# Nanobody replacements against a nuclear transport factor 2 family protein

The target is a nuclear transport factor 2 family protein from Rhodobacterales, possibly one domain of a longer chain. Its binding site spans helix, strand and loop, and the binder is a 114-residue nanobody. Every structure and binding outcome here comes from computer prediction rather than measurement.

Target sequence: MTHPLPAPIAGYIEEDNAGGDTARWFAEDAEVRDEGSTHEGREAIATWKRAAHAAYDYRSAVTGVEPGAAEGQLIVTCHVTGSFPGGEVMLRYRFTLDDGLIARLEIAP

Starting binder: QVQLVESGGGLVQAGGSLRLSCAASGSKLGFNSSGWYRQAPGKQRELVAAIILYGVTKYADSVKGRFTLSRDNAKNTVYLQMNSLKPEDTAVYYCNVYNGGDYWGQGTQVTVSS

The target presents helical Trp48, Lys49, Ala55 and Tyr56, strand residues including Asp34, Val89, Leu91 and Ile107, and loop residues including Tyr58, Phe84 and Pro85. Numbering runs sequentially along each chain, without an antibody scheme. Replacements are always in the binder, and the starting design is the first running best.

## Trial 1: isoleucine 52 to phenylalanine, tyrosine 98 to phenylalanine

Binder Ile52, in CDR2, packs against target Phe84, Pro85 and Val89, while Tyr98, in CDR3, grazes target Ala55. These replacements may render the binder far less potent than the running best in prediction. No reliable pose emerges; a ring at 52 may crowd the target loop.

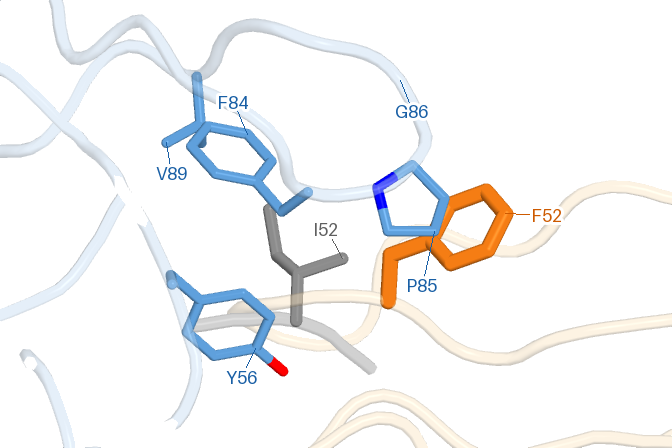
Isoleucine 52 to phenylalanine near target Phe84, Pro85 and Val89, with the old side chain gray, the new orange and target residues blue. The close-ups each come from a single predicted structure, whose polar contacts are dashed; the description keeps to bonds found in a majority of the models.

## Trial 2: tyrosine 54 to valine, tyrosine 98 to leucine

Binder Tyr54, in CDR2, lies against target Asp34, Trp48, Leu91 and Ile107, and hydrogen-bonds to target Lys49, Tyr58 and, backbone to backbone, Glu35. Tyr98 brushes target Ala55. The change seems to hurt predicted binding badly. The binder has no dependable placement, plausibly because valine lacks tyrosine's reach and hydroxyl.

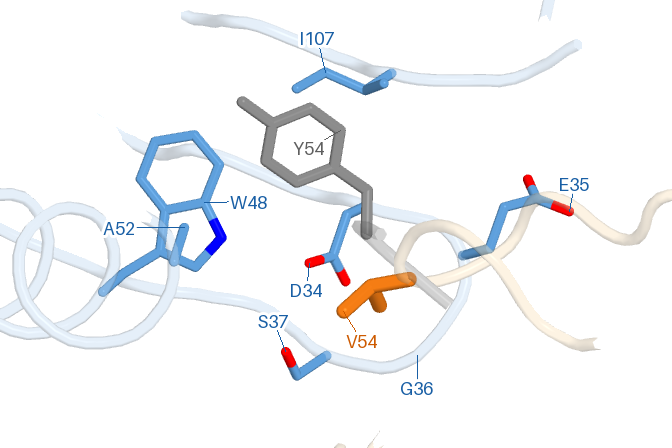
Tyrosine 54 to valine, overlaid on the earlier pose, near target Asp34, Trp48 and Ile107.

## Trial 3: leucine 53 to aspartate, tyrosine 54 to histidine

Binder Leu53, in CDR2, nestles among target Tyr56, Tyr58 and Phe84, and Tyr54 reaches target Trp48 and Lys49. The predicted affinity class is severely compromised. The pose is uncertain. Burying a carboxylate among aromatic rings is probably costly, and histidine is shorter than tyrosine.

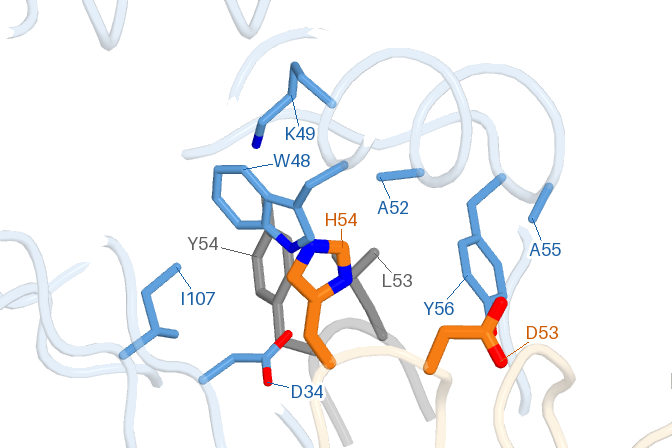
Leucine 53 to aspartate and tyrosine 54 to histidine, overlaid on the earlier pose, near target Trp48, Lys49 and Tyr56.

## Trial 4: leucine 53 to tryptophan, tyrosine 54 to leucine, valine 56 to threonine

Binder Leu53 and Tyr54 hold the contacts just described, and Val56, also in CDR2, rests on target Leu91 and Pro109. Together the replacements may make modelled binding much weaker. No convincing complex forms. Excess bulk at 53, the lost ring at 54 and polarity at 56 could each contribute.

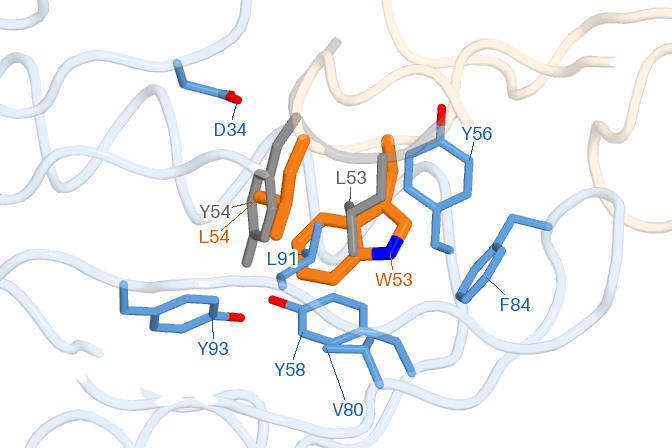
Leucine 53 to tryptophan and tyrosine 54 to leucine near target Tyr56, Tyr58, Phe84 and Leu91.

## Trial 5: leucine 53 to threonine, tyrosine 54 to arginine, tyrosine 98 to aspartate

Binder Leu53 meets the target's aromatic cluster, Tyr54 its Trp48 and Lys49, and Tyr98 the edge of its Ala55. The change seems very harmful to predicted binding. Docking is unresolved, perhaps because polar and charged groups replace side chains suited to a largely nonpolar surface.

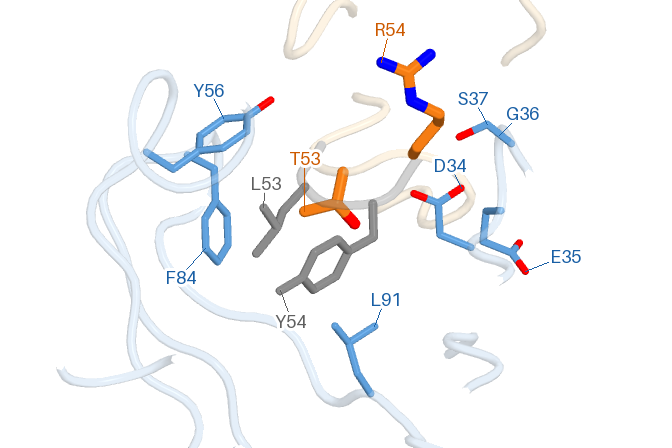
Leucine 53 to threonine and tyrosine 54 to arginine, overlaid on the earlier pose, near target Asp34, Tyr56 and Phe84.

## Trial 6: serine 33 to aspartate, tyrosine 54 to isoleucine, asparagine 96 to leucine

Binder Ser33, in CDR1, sits on target Pro85, which Asn96, in CDR3, only skims; Tyr54 spans target Trp48 and Ile107. Computed affinity falls steeply, and no pose is trustworthy. Losing tyrosine is again a likely cause, though aspartate beside proline may also fit poorly.

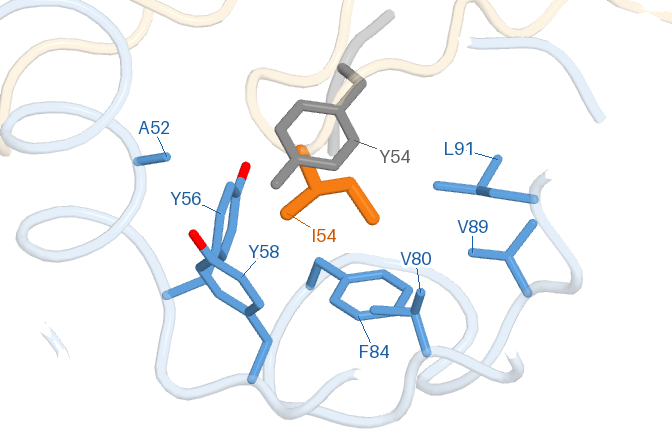
Tyrosine 54 to isoleucine near target Tyr56, Tyr58 and Leu91.

## Trial 7: serine 33 to threonine, glycine 55 to alanine, asparagine 96 to arginine

Binder Ser33 and Asn96 border target Pro85, and Gly55, in CDR2, lightly touches target Glu35. The replacements may leave the binder far less potent in prediction.

Binder Thr33 adds hydrogen bonds to target Tyr56, Ala55 meets target Ala108, and Arg96 only brushes target Pro85. Other contacts appear too, but binder Leu47, Ala50 and Ile52 all leave target Pro85. That lost packing may outweigh the gains.

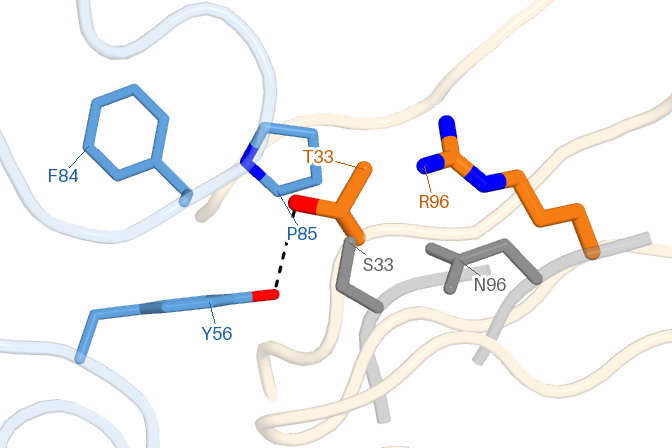
Serine 33 to threonine and asparagine 96 to arginine near target Tyr56, Phe84 and Pro85.

## Trial 8: alanine 50 to glutamate, tyrosine 98 to phenylalanine

Binder Ala50, in CDR2, packs against target Pro85, and Tyr98 grazes target Ala55. The change seems to hurt predicted binding greatly, leaving no credible pose. Glutamate may be too large and charged here, although phenylalanine 98, shared with trial 1, could also be responsible.

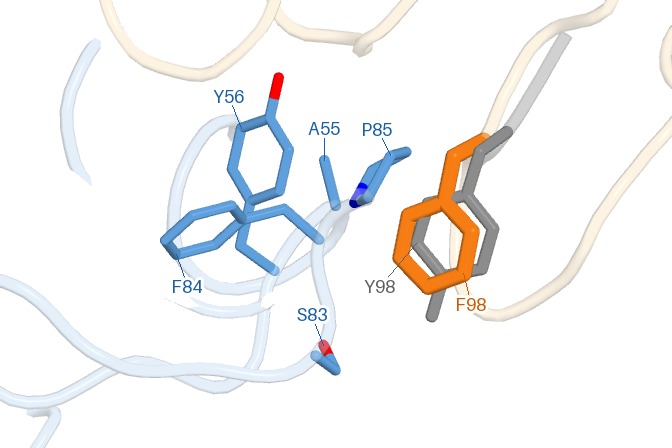
Tyrosine 98 to phenylalanine near target Ala55, Phe84 and Pro85.

## Trial 9: leucine 53 to isoleucine, tyrosine 98 to tryptophan

Binder Leu53 contacts target Tyr56, Tyr58 and Phe84, while Tyr98 skims target Ala55. The predicted affinity class is essentially unaltered. Both new residues keep the old contacts, suggesting that similar nonpolar bulk suffices at 53. The starting design remains the running best.

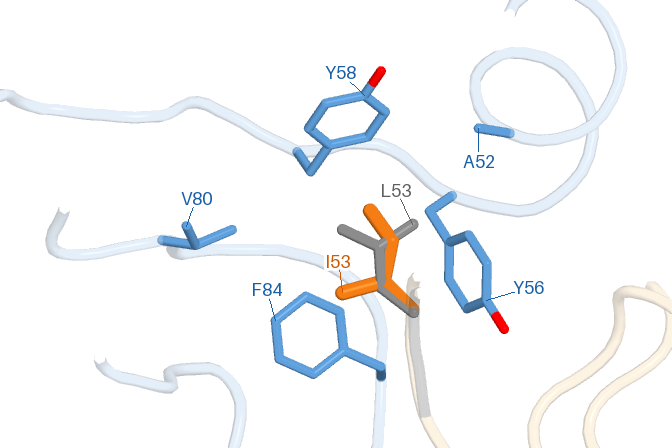
Leucine 53 to isoleucine near target Tyr56, Tyr58 and Phe84.

## Trial 10: leucine 53 to isoleucine, lysine 58 to isoleucine

Binder Leu53 occupies the aromatic cluster. Lys58, in CDR2, lies on target Gly86 and hydrogen-bonds to the backbone of target Glu88. The pair may render the binder more potent in prediction, and both replacements are carried forward.

Binder Ile53 keeps the same partners, Ile58 brushes target Pro85 and Val89, and Tyr54 loses its hydrogen bond to target Tyr58. These contacts do not explain the gain. Trial 9 hints that position 58 matters more, but neither replacement is tested alone.

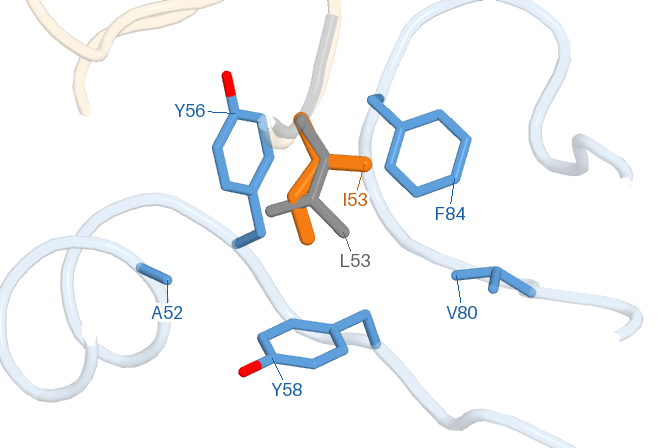
Leucine 53 to isoleucine beside target Tyr56, Tyr58, Val80 and Phe84.

## Trial 11: phenylalanine 31 to glycine, valine 56 to threonine

In the running best, binder Phe31, in CDR1, packs against target Ala51, and its backbone hydrogen-bonds to target Tyr56. Val56 meets target Glu35, Leu91 and Pro109. The change seems to damage predicted binding heavily, with no settled pose. Glycine may loosen CDR1, and threonine's hydroxyl may suit the nonpolar patch poorly.

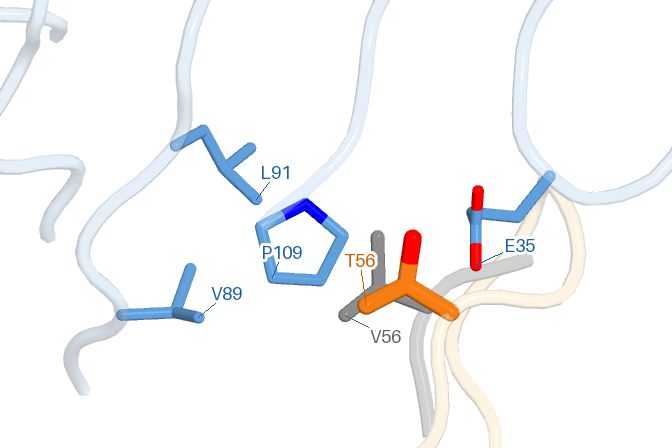
Valine 56 to threonine, overlaid on the earlier pose, near target Glu35, Leu91 and Pro109.

## Trial 12: leucine 29 to proline, valine 56 to phenylalanine

Binder Leu29, in CDR1, makes no lasting target contact, and Val56 touches target Glu35, Leu91 and Pro109. The predicted affinity class is improved, and both replacements join the running best.

Binder Phe56 keeps valine's partners and adds target Asp34, Ile107 and Ala108. Binder Asn32 gains target Ala55, Ser33 moves from target Tyr56 and Pro85 to Phe84, and Ile52 leaves target Pro85. Framework Tyr37 now hydrogen-bonds to the backbone of target Gly86. The ring's broader coverage is the likeliest explanation, though Pro29 could shape CDR1 without touching the target.

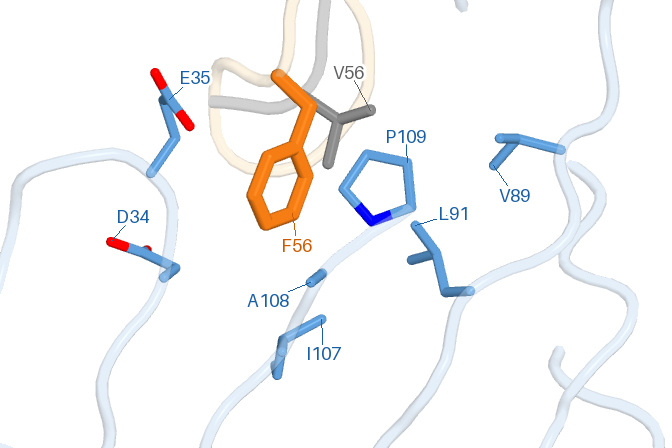
Valine 56 to phenylalanine near target Asp34, Leu91, Ile107 and Pro109.

## Trial 13: tyrosine 54 to lysine, asparagine 96 to tryptophan

Binder Tyr54 now lies against target Asp34, Trp48, Ala52, Leu91 and Ile107, hydrogen-bonding to target Lys49 and, through backbone, Tyr56. Asn96 skims target Pro85. These replacements may sharply reduce modelled potency. No reliable pose remains; lysine lacks the flat ring and might be repelled by target Lys49.

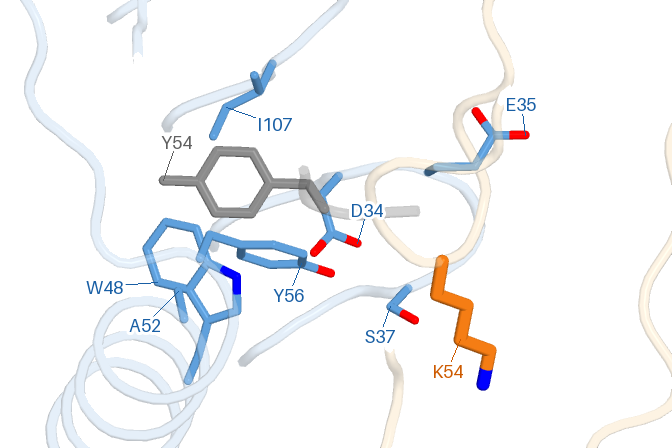
Tyrosine 54 to lysine, overlaid on the earlier pose, near target Asp34, Trp48 and Ile107.

## Trial 14: alanine 50 to tyrosine, isoleucine 53 to phenylalanine

Binder Ala50 rests on target Pro85, and Ile53 on target Tyr56, Tyr58 and Phe84. The change seems to hurt predicted binding severely. Placement is uncertain, and either ring could overfill a space that suits a smaller side chain.

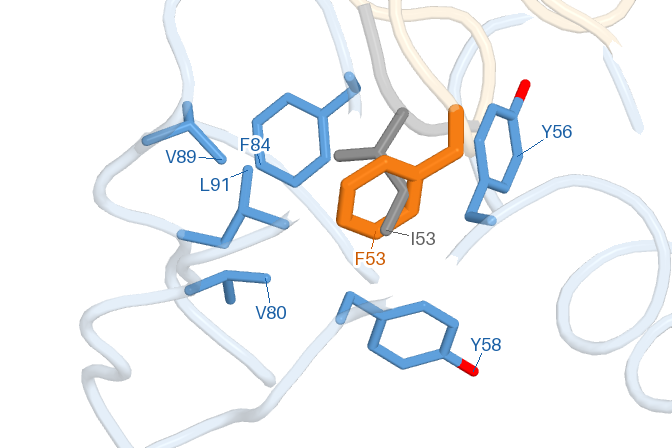
Isoleucine 53 to phenylalanine near target Tyr56, Tyr58 and Phe84.

## Trial 15: serine 33 to asparagine, glycine 55 to valine, phenylalanine 56 to leucine

Binder Ser33 contacts target Phe84, Gly55 grazes target Glu35 and Tyr56, and Phe56 covers the patch around target Leu91. Expected affinity drops far below that of the running best, without a convincing pose. Valine may strain the loop at 55, and leucine offers less surface than phenylalanine.

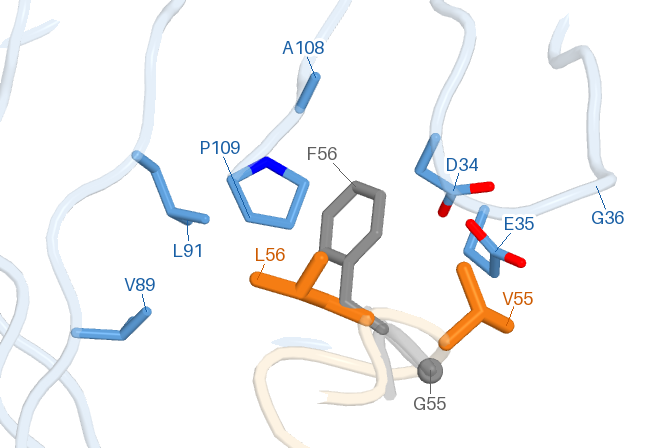
Glycine 55 to valine and phenylalanine 56 to leucine, overlaid on the earlier pose, near target Glu35, Leu91 and Pro109.

## Trial 16: asparagine 32 to tyrosine, serine 34 to alanine, aspartate 102 to glutamate

In CDR1, binder Asn32 meets target Ala55 and Ser34 brushes target Pro85; Asp102, in CDR3, has no stable partner. The replacements may make the binder more potent in prediction, and all three are kept. The contact partners are unchanged and so leave the gain unexplained, although tyrosine could cover target Ala55 more fully.

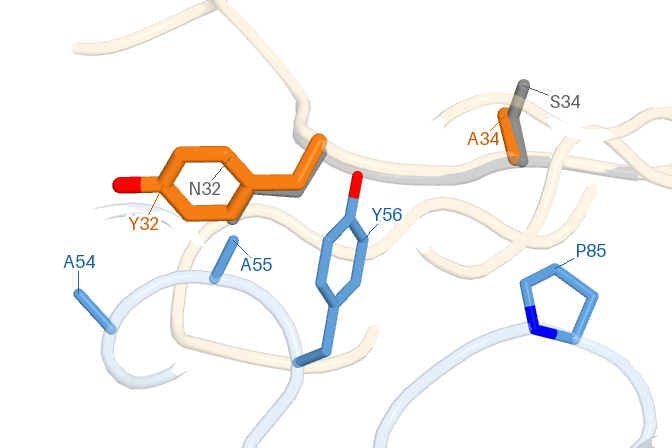
Asparagine 32 to tyrosine and serine 34 to alanine near target Ala55, Tyr56 and Pro85.

## Trial 17: isoleucine 53 to leucine, phenylalanine 56 to isoleucine

Binder Ile53 sits in the aromatic cluster, while Phe56 extends from target Asp34 to Pro109. The change seems to hurt predicted binding.

Binder Leu53 adds target Val80, Tyr32 gains contacts with target Tyr56, and Tyr54 trades its backbone hydrogen bond with target Tyr56 for a bond to Tyr58. Binder Ile56, however, retains only target Leu91 and Pro109. That shrunken coverage probably accounts for the loss.

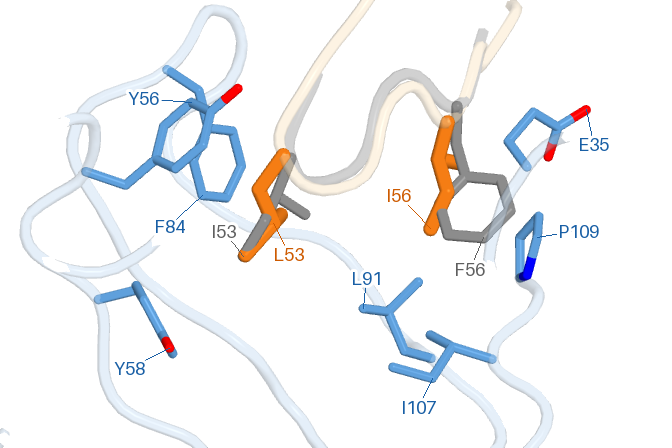
Isoleucine 53 to leucine and phenylalanine 56 to isoleucine near target Tyr58, Phe84, Leu91 and Pro109.

## Trial 18: alanine 34 to glycine, glycine 35 to alanine, tyrosine 54 to glutamine

Binder Ala34 and Gly35, in CDR1, lightly touch target Pro85, and Tyr54 packs against target Trp48 and bonds to Lys49. The predicted affinity class is badly compromised, with no dependable pose. Glutamine can form hydrogen bonds but probably cannot reproduce the ring's packing.

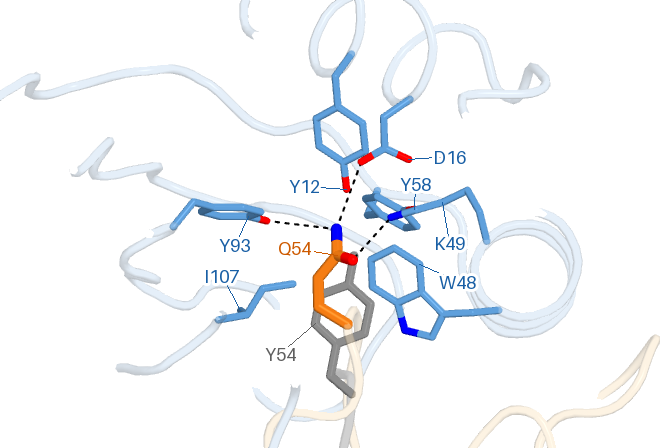
Tyrosine 54 to glutamine near target Trp48, Lys49 and Ile107.

## Trial 19: tyrosine 32 to asparagine, phenylalanine 56 to threonine

Binder Tyr32 lies on target Ala55, and Phe56 on the patch around target Leu91. The pair may render the binder far less potent in prediction. The pose changes: binder Asn32 hydrogen-bonds to the backbone of target Gly86 and Glu88, and Thr56 merely grazes target Glu35. Removing both rings plausibly frees the binder from its earlier orientation.

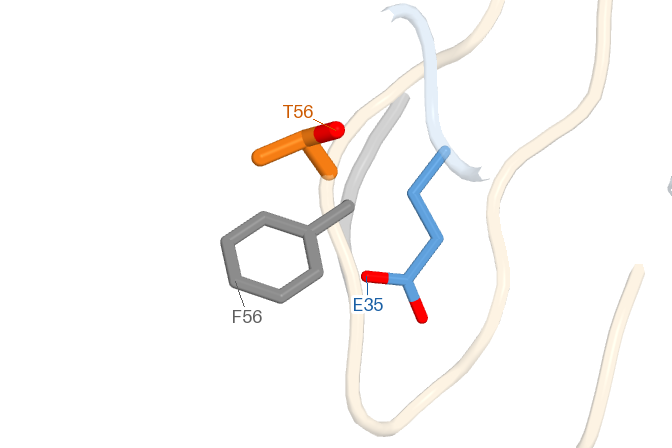
Phenylalanine 56 to threonine near target Glu35, with the old binder overlaid on the new pose.

## The final design

The best design overall comes from trial 16 and carries Pro29, Tyr32, Ala34, Ile53, Phe56, Ile58 and Glu102. It is predicted to bind far better than the start, with a confidently modelled interface.

Final binder: QVQLVESGGGLVQAGGSLRLSCAASGSKPGFYSAGWYRQAPGKQRELVAAIIIYGFTIYADSVKGRFTLSRDNAKNTVYLQMNSLKPEDTAVYYCNVYNGGEYWGQGTQVTVSS

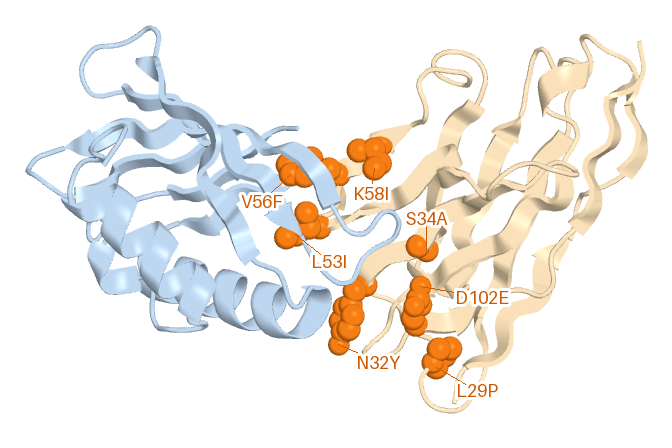
The final complex, with the target pale blue, the binder pale orange and side chains that differ from the start as orange spheres.

## What this target wants

The predictions favor an interface carried by CDR2, although every trial combines replacements, so individual roles are inferred. Binder position 54 favors tyrosine, which packs on target Trp48, Leu91 and Ile107 and hydrogen-bonds to target Lys49; every variant lacking it fares far worse. Position 56 favors phenylalanine, broad enough to span target Asp34 to Pro109. Position 53 suits isoleucine or leucine among target Tyr56, Tyr58 and Phe84.

Around the target's Phe84–Gly86 loop, the predictions favor compact binder residues at 33 and 50 and isoleucine at 52, supported by Tyr37, Leu47 and Tyr98, the last now packing on target Ser83, Phe84 and Pro85. Tyr32 and Ile58 are worth keeping, on less direct evidence.

The predictions argue against replacing Tyr54, shrinking Phe56 or making it polar, enlarging Ala50 or Gly55, and putting rings or polar groups at 53.